Designing a minibinder for an archaeal winged helix-turn-helix protein

The target was a winged helix-turn-helix domain-containing protein from Archaea: MGQAEVVNFLKKCEKPVTRKEIADGLNWDPIRVSRLLKDLLKGKDIDFIEHQRDEASKLVGYVLLRRTRFFFLVEGYGD

The starting minibinder was: MEKKVGITLDEFEELADAVEKEMGEETADELEYYFEKMLKGKLSDEDRKKFRKLFEKILKRLKDEKAWKLLEKIVKALQ

In silico complex, binder last:
């Protein structure tokens, strides 16, 4: 429940996005989003690229606290 | 900023990594969520209660001594 909403959000994204960006975009608790992302990763519907804290902070334009995963839909989803 | 939260950002990343390893990604994500609010001065009274409950959970189970001491510094700063 909620996986479809995460997928639909990612379909609108032109670039990989963080968990926080997904949570903010959906106006959901980041903890809920973390669980949904774990399930979506297990199903191979999404993937991620990980950036170290400094690079990740540059990509989002504000200070991040940790190395951060940027999520995207696996190519060919919904074909 | 260190006086407000008790540790540096590098120290927080080390703490969060230890929590993730020992207690899972969801617990580490929750720690990050409240620590960020603490940094920004946005902890509500409800947030503070939840953050204290999270501290108790982590302090009982976290075995990494260095990480445990880092968490204790945050707890002192929260009071």
């Amino acid at each position: 429940m909620g996986q479809a909403e995460v997928v639909n959000f990612l379909k609108k994204c032109e670039k990989p996005v963080t968990r926080k960006e997904i949570a903010d975009g959906l106006n959901w608790d980041p903890i809920r989003v973390s669980r949904l992302l774990k399930d979506l990763l297990k199903g191979k519907d999404i993937d991620f690229i990980e950036h170290q804290r400094d690079e990740a902070s540059k990509l989002v334009g504000y200070v991040l606290l940790r190395r951060t995963r940027f999520f995207f839909l696996v190519e060919g989803y919904g074909d | 900023m260190e006086k407000k939260v008790g540790i540096t950002l590098d120290e927080f990343e080390e703490l969060a990594d230890a929590v993730e390893k020992e207690m899972g990604e969801e617990t580490a994500d929750e720690l990050e969520y409240y620590f960020e609010k603490m940094l920004k001065g946005k902890l509500s009274d409800e947030d503070r209660k939840k953050f204290r409950k999270l501290f108790e959970k982590i302090l009982k189970r976290l075995k990494d001594e260095k990480a445990w001491k880092l968490l204790e510094k945050i707890v002192k700063a929260l009071q």

All structures and binding outcomes here are computed predictions, with no experimental measurements behind them.

1. The first design carried D17E+A28Y+E32Q. On the binder's first helix, Asp17 had formed salt bridges with target Arg66 and Arg67; on its second, Ala28 had grazed Arg66, and Glu32 had rested against target Leu65 and Arg66. Predicted affinity decreased relative to the start, which remained the running best. No reliable binding arrangement emerged, and the mutations' effects could not be separated.

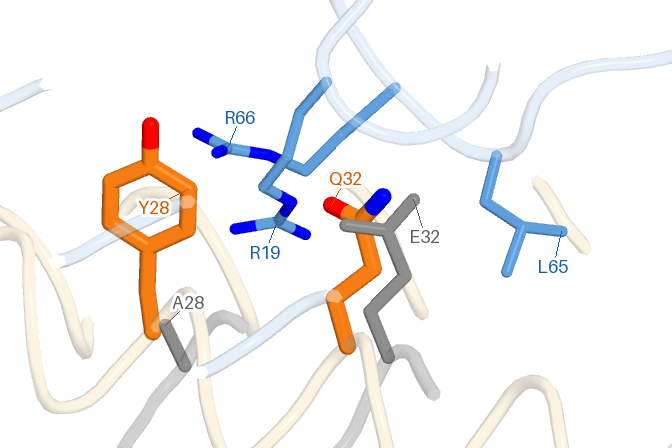
E32Q and A28Y near target Arg19, Leu65 and Arg66, with old side chains gray, new ones orange and target residues blue. Each close-up shows one of several predicted models, with close polar atoms joined by dashes; some don't hold up in repeat predictions, and the text doesn't count them.

2. A28K alone replaced the small alanine at the edge of target Arg66 with lysine. This design ranked lower than the start and could not be placed on the target with confidence. A long, positive side chain probably fitted poorly beside an arginine, through size, charge or both.

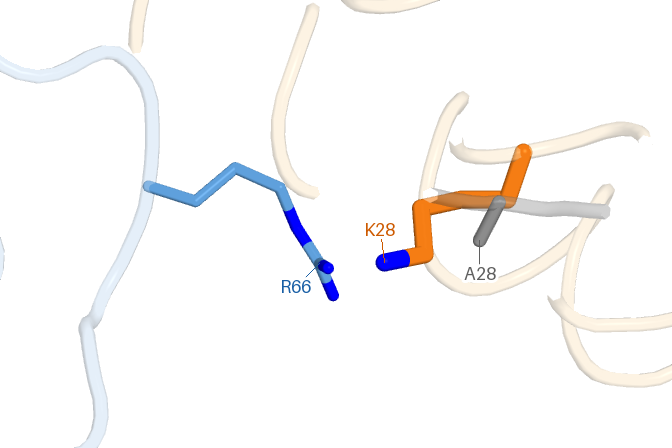
A28K beside target Arg66.

3. K40E reversed the charge of binder Lys40, on the second helix, which had sat near the similarly positive target Lys20. Predicted affinity was essentially unchanged, and the mutation was not kept. Glu40 found no lasting partner, suggesting that the original repulsion had cost little.

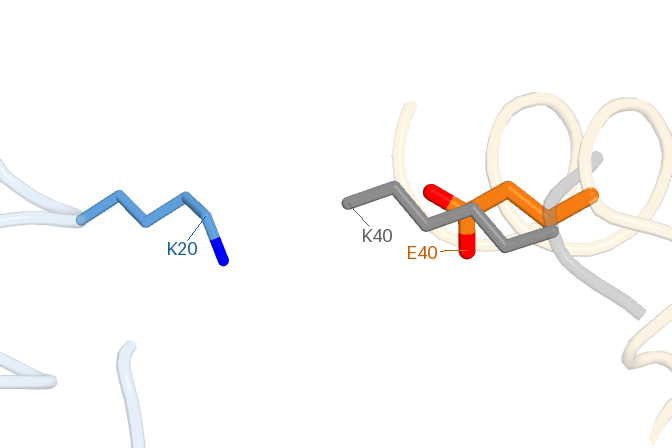
K40E beside target Lys20.

4. E32R reversed the charge of the binder glutamate lying against target Leu65 and Arg66. It was predicted to impair binding severely. The complex was too uncertain for contacts to be assigned, but placing an arginine beside target Arg66 plausibly turned attraction into repulsion.

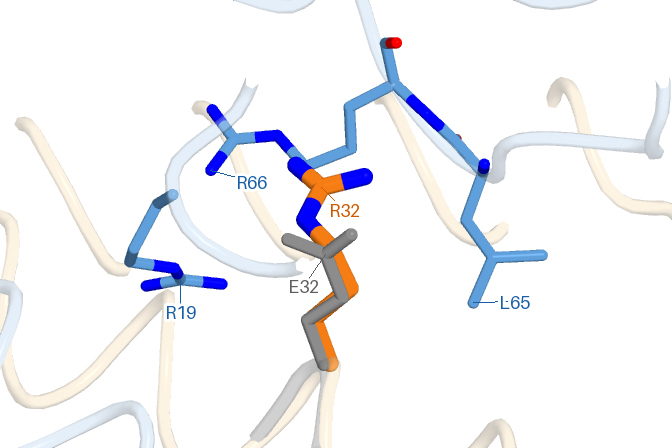
E32R, overlaid on the earlier design's pose, with target Arg19, Leu65 and Arg66.

5. D17W put tryptophan in place of the aspartate paired with target Arg66 and Arg67. Predicted affinity increased, and this design became the running best. Trp17 lay against target Arg67, perhaps because a broad aromatic ring suits arginine's flat, charged end. Binder Glu20 gained a salt bridge to target Arg69, while binder Glu25 and Asp29 settled against target Arg69 and Ser34, respectively. Binder Ala16 eased away from target Arg66.

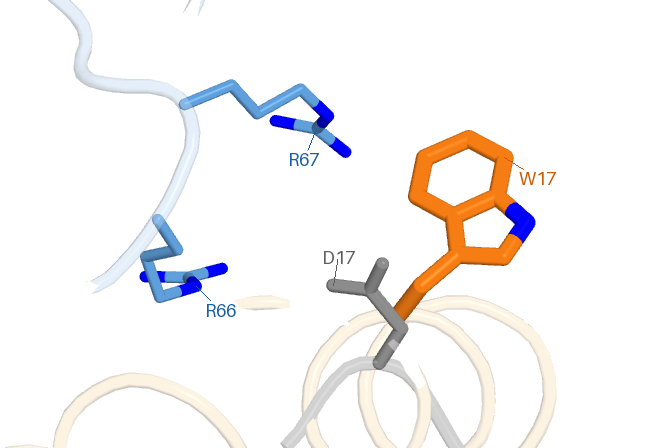
D17W with target Arg66 and Arg67.

6. With Trp17 carried forward, E26Q removed the charge from a second-helix glutamate that had leaned on target Arg35 and formed a salt bridge with it. The mutation was predicted to weaken binding and was dropped. Gln26 still touched Arg35 and hydrogen-bonded to the backbone of target Ile31, which apparently did not repay the lost charge pairing. Binder Glu20 also lost its bridge to target Arg67, and binder Glu25 its packing against target Arg69.

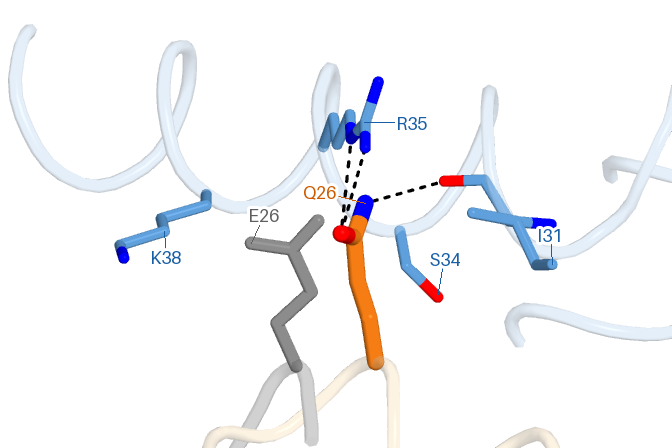
E26Q with target Ile31, Ser34, Arg35 and Lys38.

7. A16P+E20D+L39I altered both helices. Binder Ala16 had brushed target Arg66, Glu20 had paired with target Arg66, Arg67 and Arg69, and Leu39 had contacted target Leu65. The design ranked far lower than the running best and yielded no trustworthy complex. Proline may have disrupted the first helix, and aspartate may have lacked reach, but neither was tested alone.

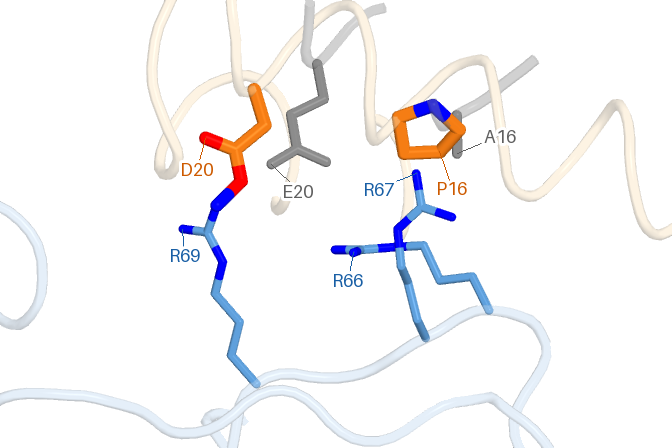
E20D and A16P with target Arg66, Arg67 and Arg69.

8. D29F replaced a second-helix aspartate that had formed salt bridges with target Arg19 and Arg66 and a hydrogen bond with target Ser34. Predicted affinity increased greatly, making D17W+D29F the running best. Phe29 nestled against target Arg19, Pro30, Ile31 and Ser34, and covering this partly nonpolar patch was probably worth more than the polar contacts surrendered. Binder Glu25 took up a bridge to Arg19, and binder Leu9 gained packing against target Arg53 and Leu65. The gain came although binder Glu20 lost its bridges to target Arg67 and Arg69, and binder Glu26 its packing against target Arg35.

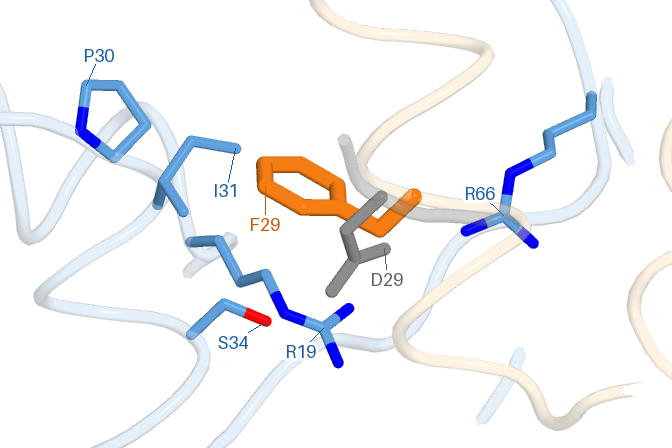
D29F with target Arg19, Pro30, Ile31, Ser34 and Arg66.

9. E25K put lysine on the second helix where glutamate had paired with target Arg19, Arg66 and Arg69. Predicted affinity was far lower, and the binder's placement became uncertain. The likely cause was a positive charge facing an arginine cluster that the acid had helped to balance.

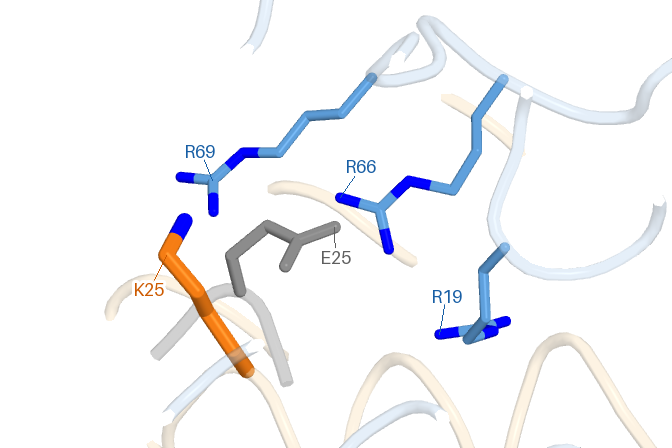
E25K with target Arg19, Arg66 and Arg69.

10. Next came E26F+F29M+L39I. Binder Glu26 had touched target Lys38, Phe29 had covered the patch around target Pro30, and Leu39 by now had no steady partner. Together the mutations were predicted to weaken binding greatly, leaving no dependable view of the interface. Losing the ring at position 29 was a plausible contributor, though not an isolated one.

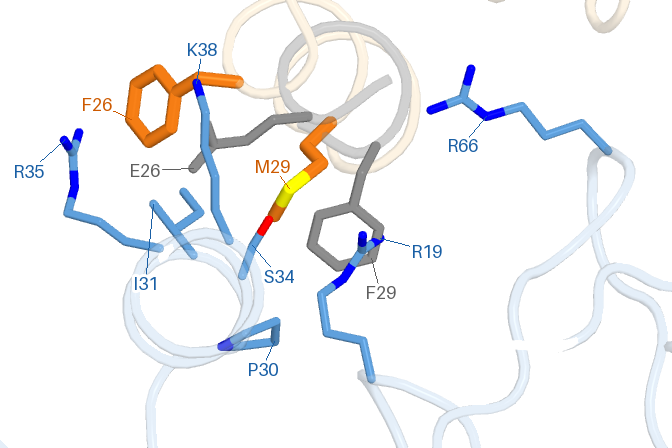
F29M and E26F with target Arg19, Pro30, Ile31, Ser34, Arg35, Lys38 and Arg66.

11. E26Q was tried again, now alongside Phe29, where binder Glu26 had rested against target Lys38. The design ranked about level with the running best and was not adopted. Gln26 touched and hydrogen-bonded to target Ser34, while binder Glu30 and Glu20 gained bridges to target Arg35 and Arg69, respectively. The mutation probably cost less than in design 6 because the glutamate's role had changed with its surroundings.

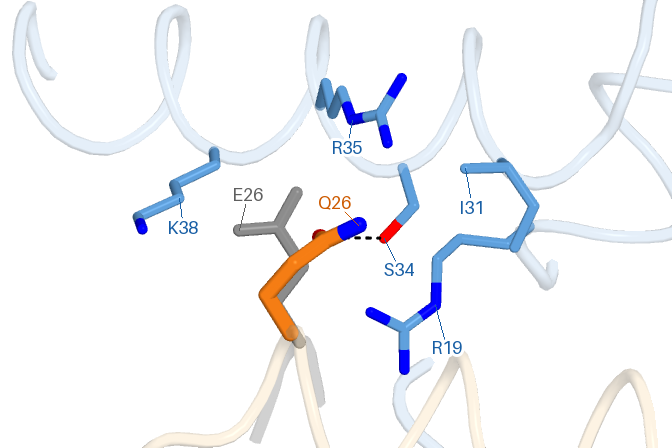
E26Q with target Arg19, Ile31, Ser34, Arg35 and Lys38.

12. E13A+W17M+A28V followed. On the first helix, Glu13 had bridged to target Arg53, lain against Arg66 and hydrogen-bonded to the backbone of Arg67. Binder Trp17 had covered target Arg67, and Ala28 had skimmed Arg66. Predicted affinity decreased sharply. Ala13 and Met17 scarcely reached the target, while Val28 pressed against Arg66. Binder Glu20 traded target Arg66 for Arg67, and binder Leu9 lost its packing against target Arg53. Stripping contacts from the first helix probably mattered, although no single mutation could be blamed.

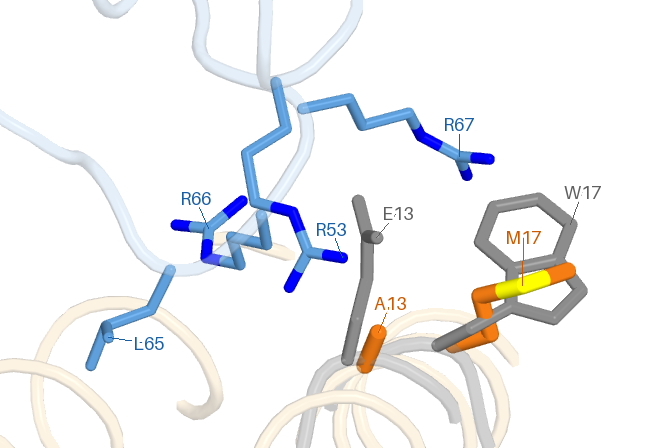
E13A and W17M with target Arg53, Leu65, Arg66 and Arg67.

13. E25Y+E32I+E36R replaced acids along the second helix. Binder Glu25 had engaged the target's arginine cluster, Glu32 had paired with target Arg66, and both Glu32 and Glu36 had touched target Leu65. The design ranked far lower, without a credible bound structure. Removing so much negative charge while adding an arginine likely clashed with the target's positive surface.

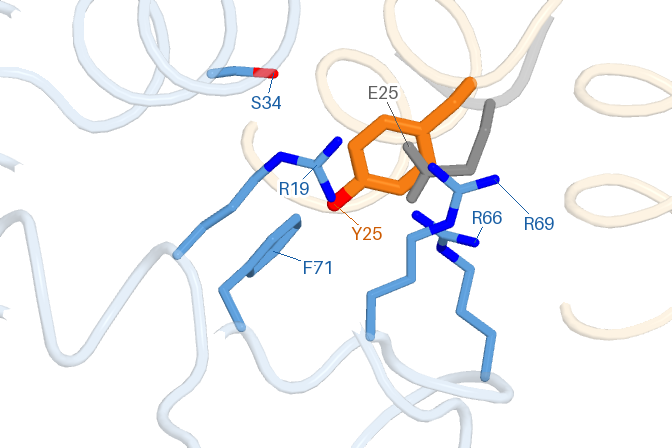
E25Y, overlaid on the earlier design's pose, with target Arg19, Ser34, Arg66, Arg69 and Phe71.

14. F12M+E20G+E32Q changed first-helix Phe12, which had lain against target Leu65, and binder Glu20 and Glu32, both partners of target Arg66. The combination was predicted to impair binding greatly, and its contacts could not be established. Lost charge pairing, a missing aromatic ring and glycine's tendency to loosen helices were all possible causes.

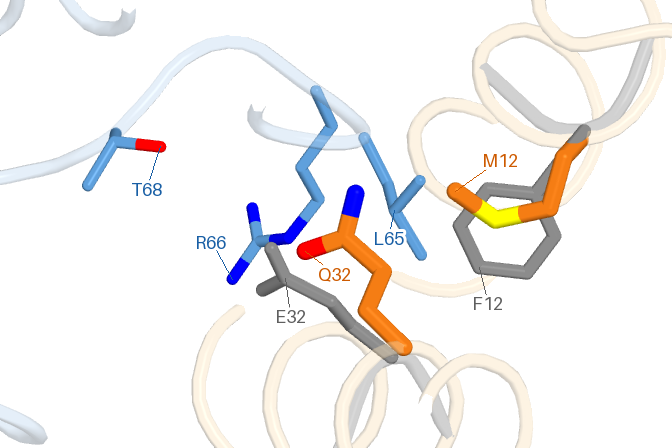
E32Q and F12M, overlaid on the earlier design's pose, with target Leu65, Arg66 and Thr68.

15. A28Q introduced a longer, neutral side chain where alanine had lightly touched target Arg66. Predicted affinity was much lower, and no convincing complex appeared. Since both glutamine and lysine had fared poorly here on their own, limited room seemed a better explanation than charge alone.

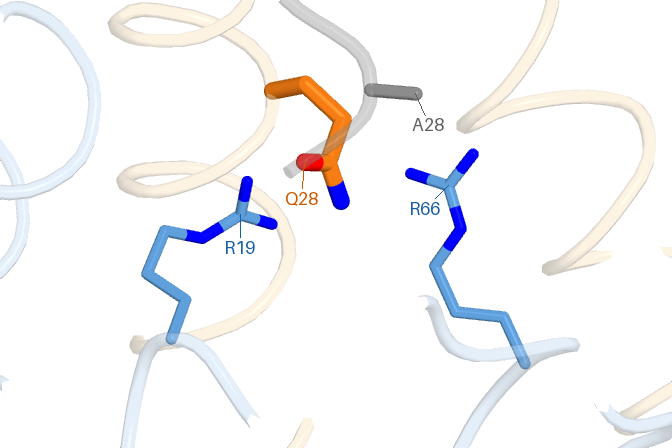
A28Q with target Arg19 and Arg66.

16. A16D+E25D+A28Y changed the binder alanines bordering target Arg66 and shortened the acid paired with target Arg19, Arg66 and Arg69. Predicted affinity decreased steeply, and the binding geometry was unresolved. Crowding by Tyr28 would fit the earlier results at that position, though the other mutations could have contributed.

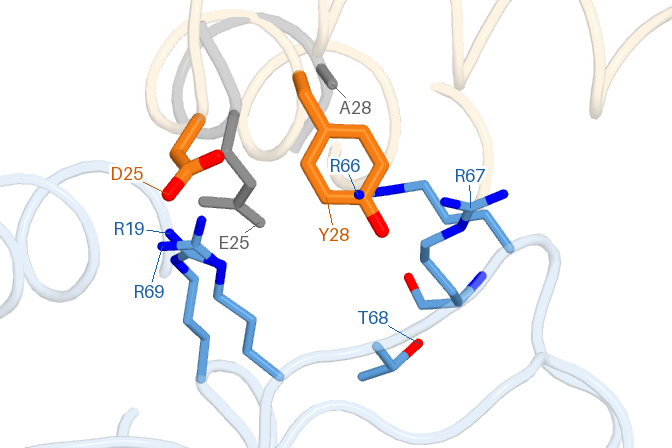
E25D and A28Y, overlaid on the earlier design's pose, with target Arg19, Arg66, Arg67, Thr68 and Arg69.

17. M1G+E25D+E36D trimmed the binder's terminal Met1, which had grazed target Leu65, and shortened the acids facing the target's arginine cluster and Leu65. Predicted affinity held about steady, so the running best stayed. Gly1 had no persistent contact, but both aspartates kept their predecessors' partners, suggesting that charge mattered more than length at position 25. Elsewhere, gains by binder Ala16 and Glu20 may have offset losses by Leu9 and Glu13.

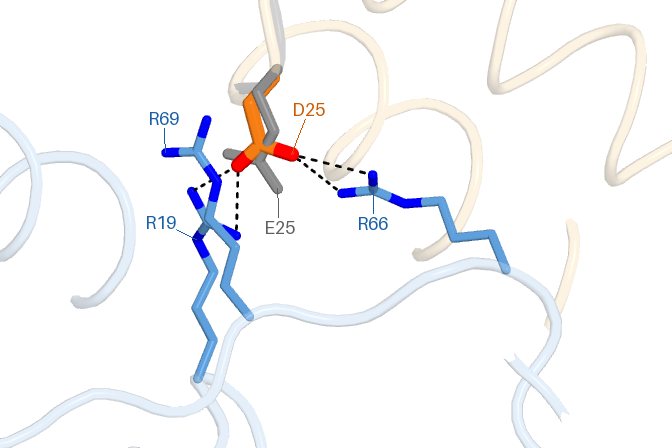
E25D with target Arg19, Arg66 and Arg69.

18. E26Q+Y33V+F35V altered the second helix, where Glu26 had touched target Lys38, Tyr33 target Pro30 and Ile31, and Phe35 target Leu65. The combination was predicted to strengthen binding and became the running best. Gln26 hydrogen-bonded to target Ser34, and both valines retained the rings' partners. Binder Tyr34 gained contact with target Ile31 as Phe29 lost it, and binder Glu30 and Glu20 gained bridges to target Arg35 and Arg67, respectively. Binder Glu13 lost its hydrogen bond to the target backbone, and Glu36 its contact with target Leu65. Because E26Q alone had been neutral on this background, the smaller valines may have helped the helix settle, but neither was tested separately.

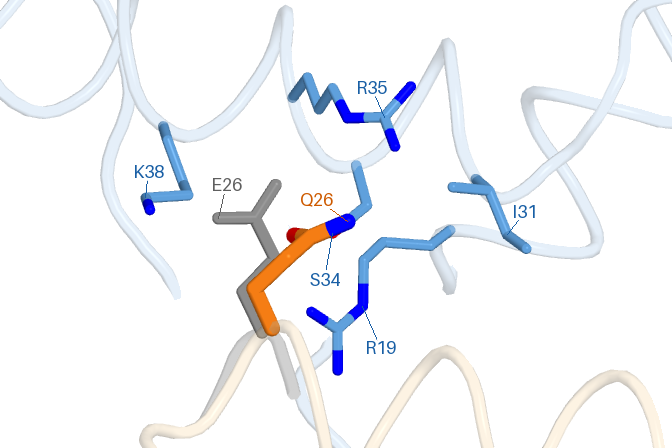
E26Q among target Arg19, Ile31, Ser34, Arg35 and Lys38.

The best design overall was design 18, which carried D17W+E26Q+D29F+Y33V+F35V and ranked far higher than the start, with a confidently predicted interface.

Its sequence was: MEKKVGITLDEFEELAWAVEKEMGEQTAFELEVYVEKMLKGKLSDEDRKKFRKLFEKILKRLKDEKAWKLLEKIVKALQ

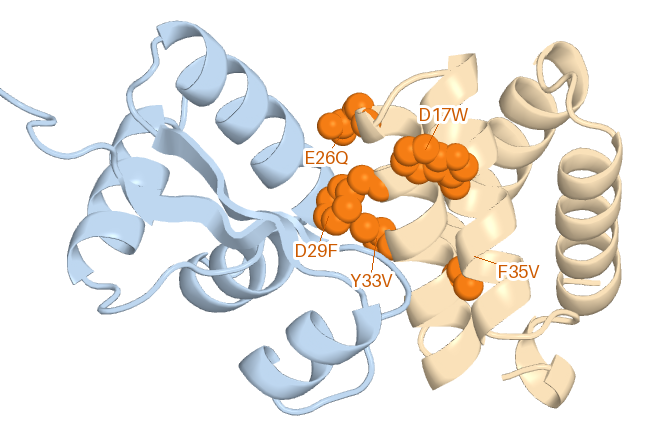
The whole final complex, with the target pale blue, the binder pale orange and side chains that differ from the start as orange spheres.

The predictions favored an acidic binder face against this positively charged target. In the final model, binder Asp10 and Glu13 paired with target Arg53; binder Glu20, Glu25 and Glu32 surrounded target Arg66 and nearby basic residues; and binder Glu30 and Glu36 reached target Arg35 and Lys20, respectively. Position 25 appeared to accept either acid.

Salt bridges were not always the preferred contact, however. The single mutations that increased predicted affinity replaced aspartates with rings: phenylalanine at binder position 29, beside target Pro30, and tryptophan at 17, against target Arg67. Nonpolar binder residues Leu9, Phe12 and Val35 covered target Leu65, while binder Val33 and Tyr34 met target Ile31. Valine sufficed at 33 and 35, and the value of glutamine at 26 depended on its surroundings.

The predictions disfavored positive charge at binder positions 25 and 32, and long side chains in place of Ala28. Less certainly, because the evidence came from combined mutations, they also argued against trimming Glu13 or putting proline or glycine into the first helix.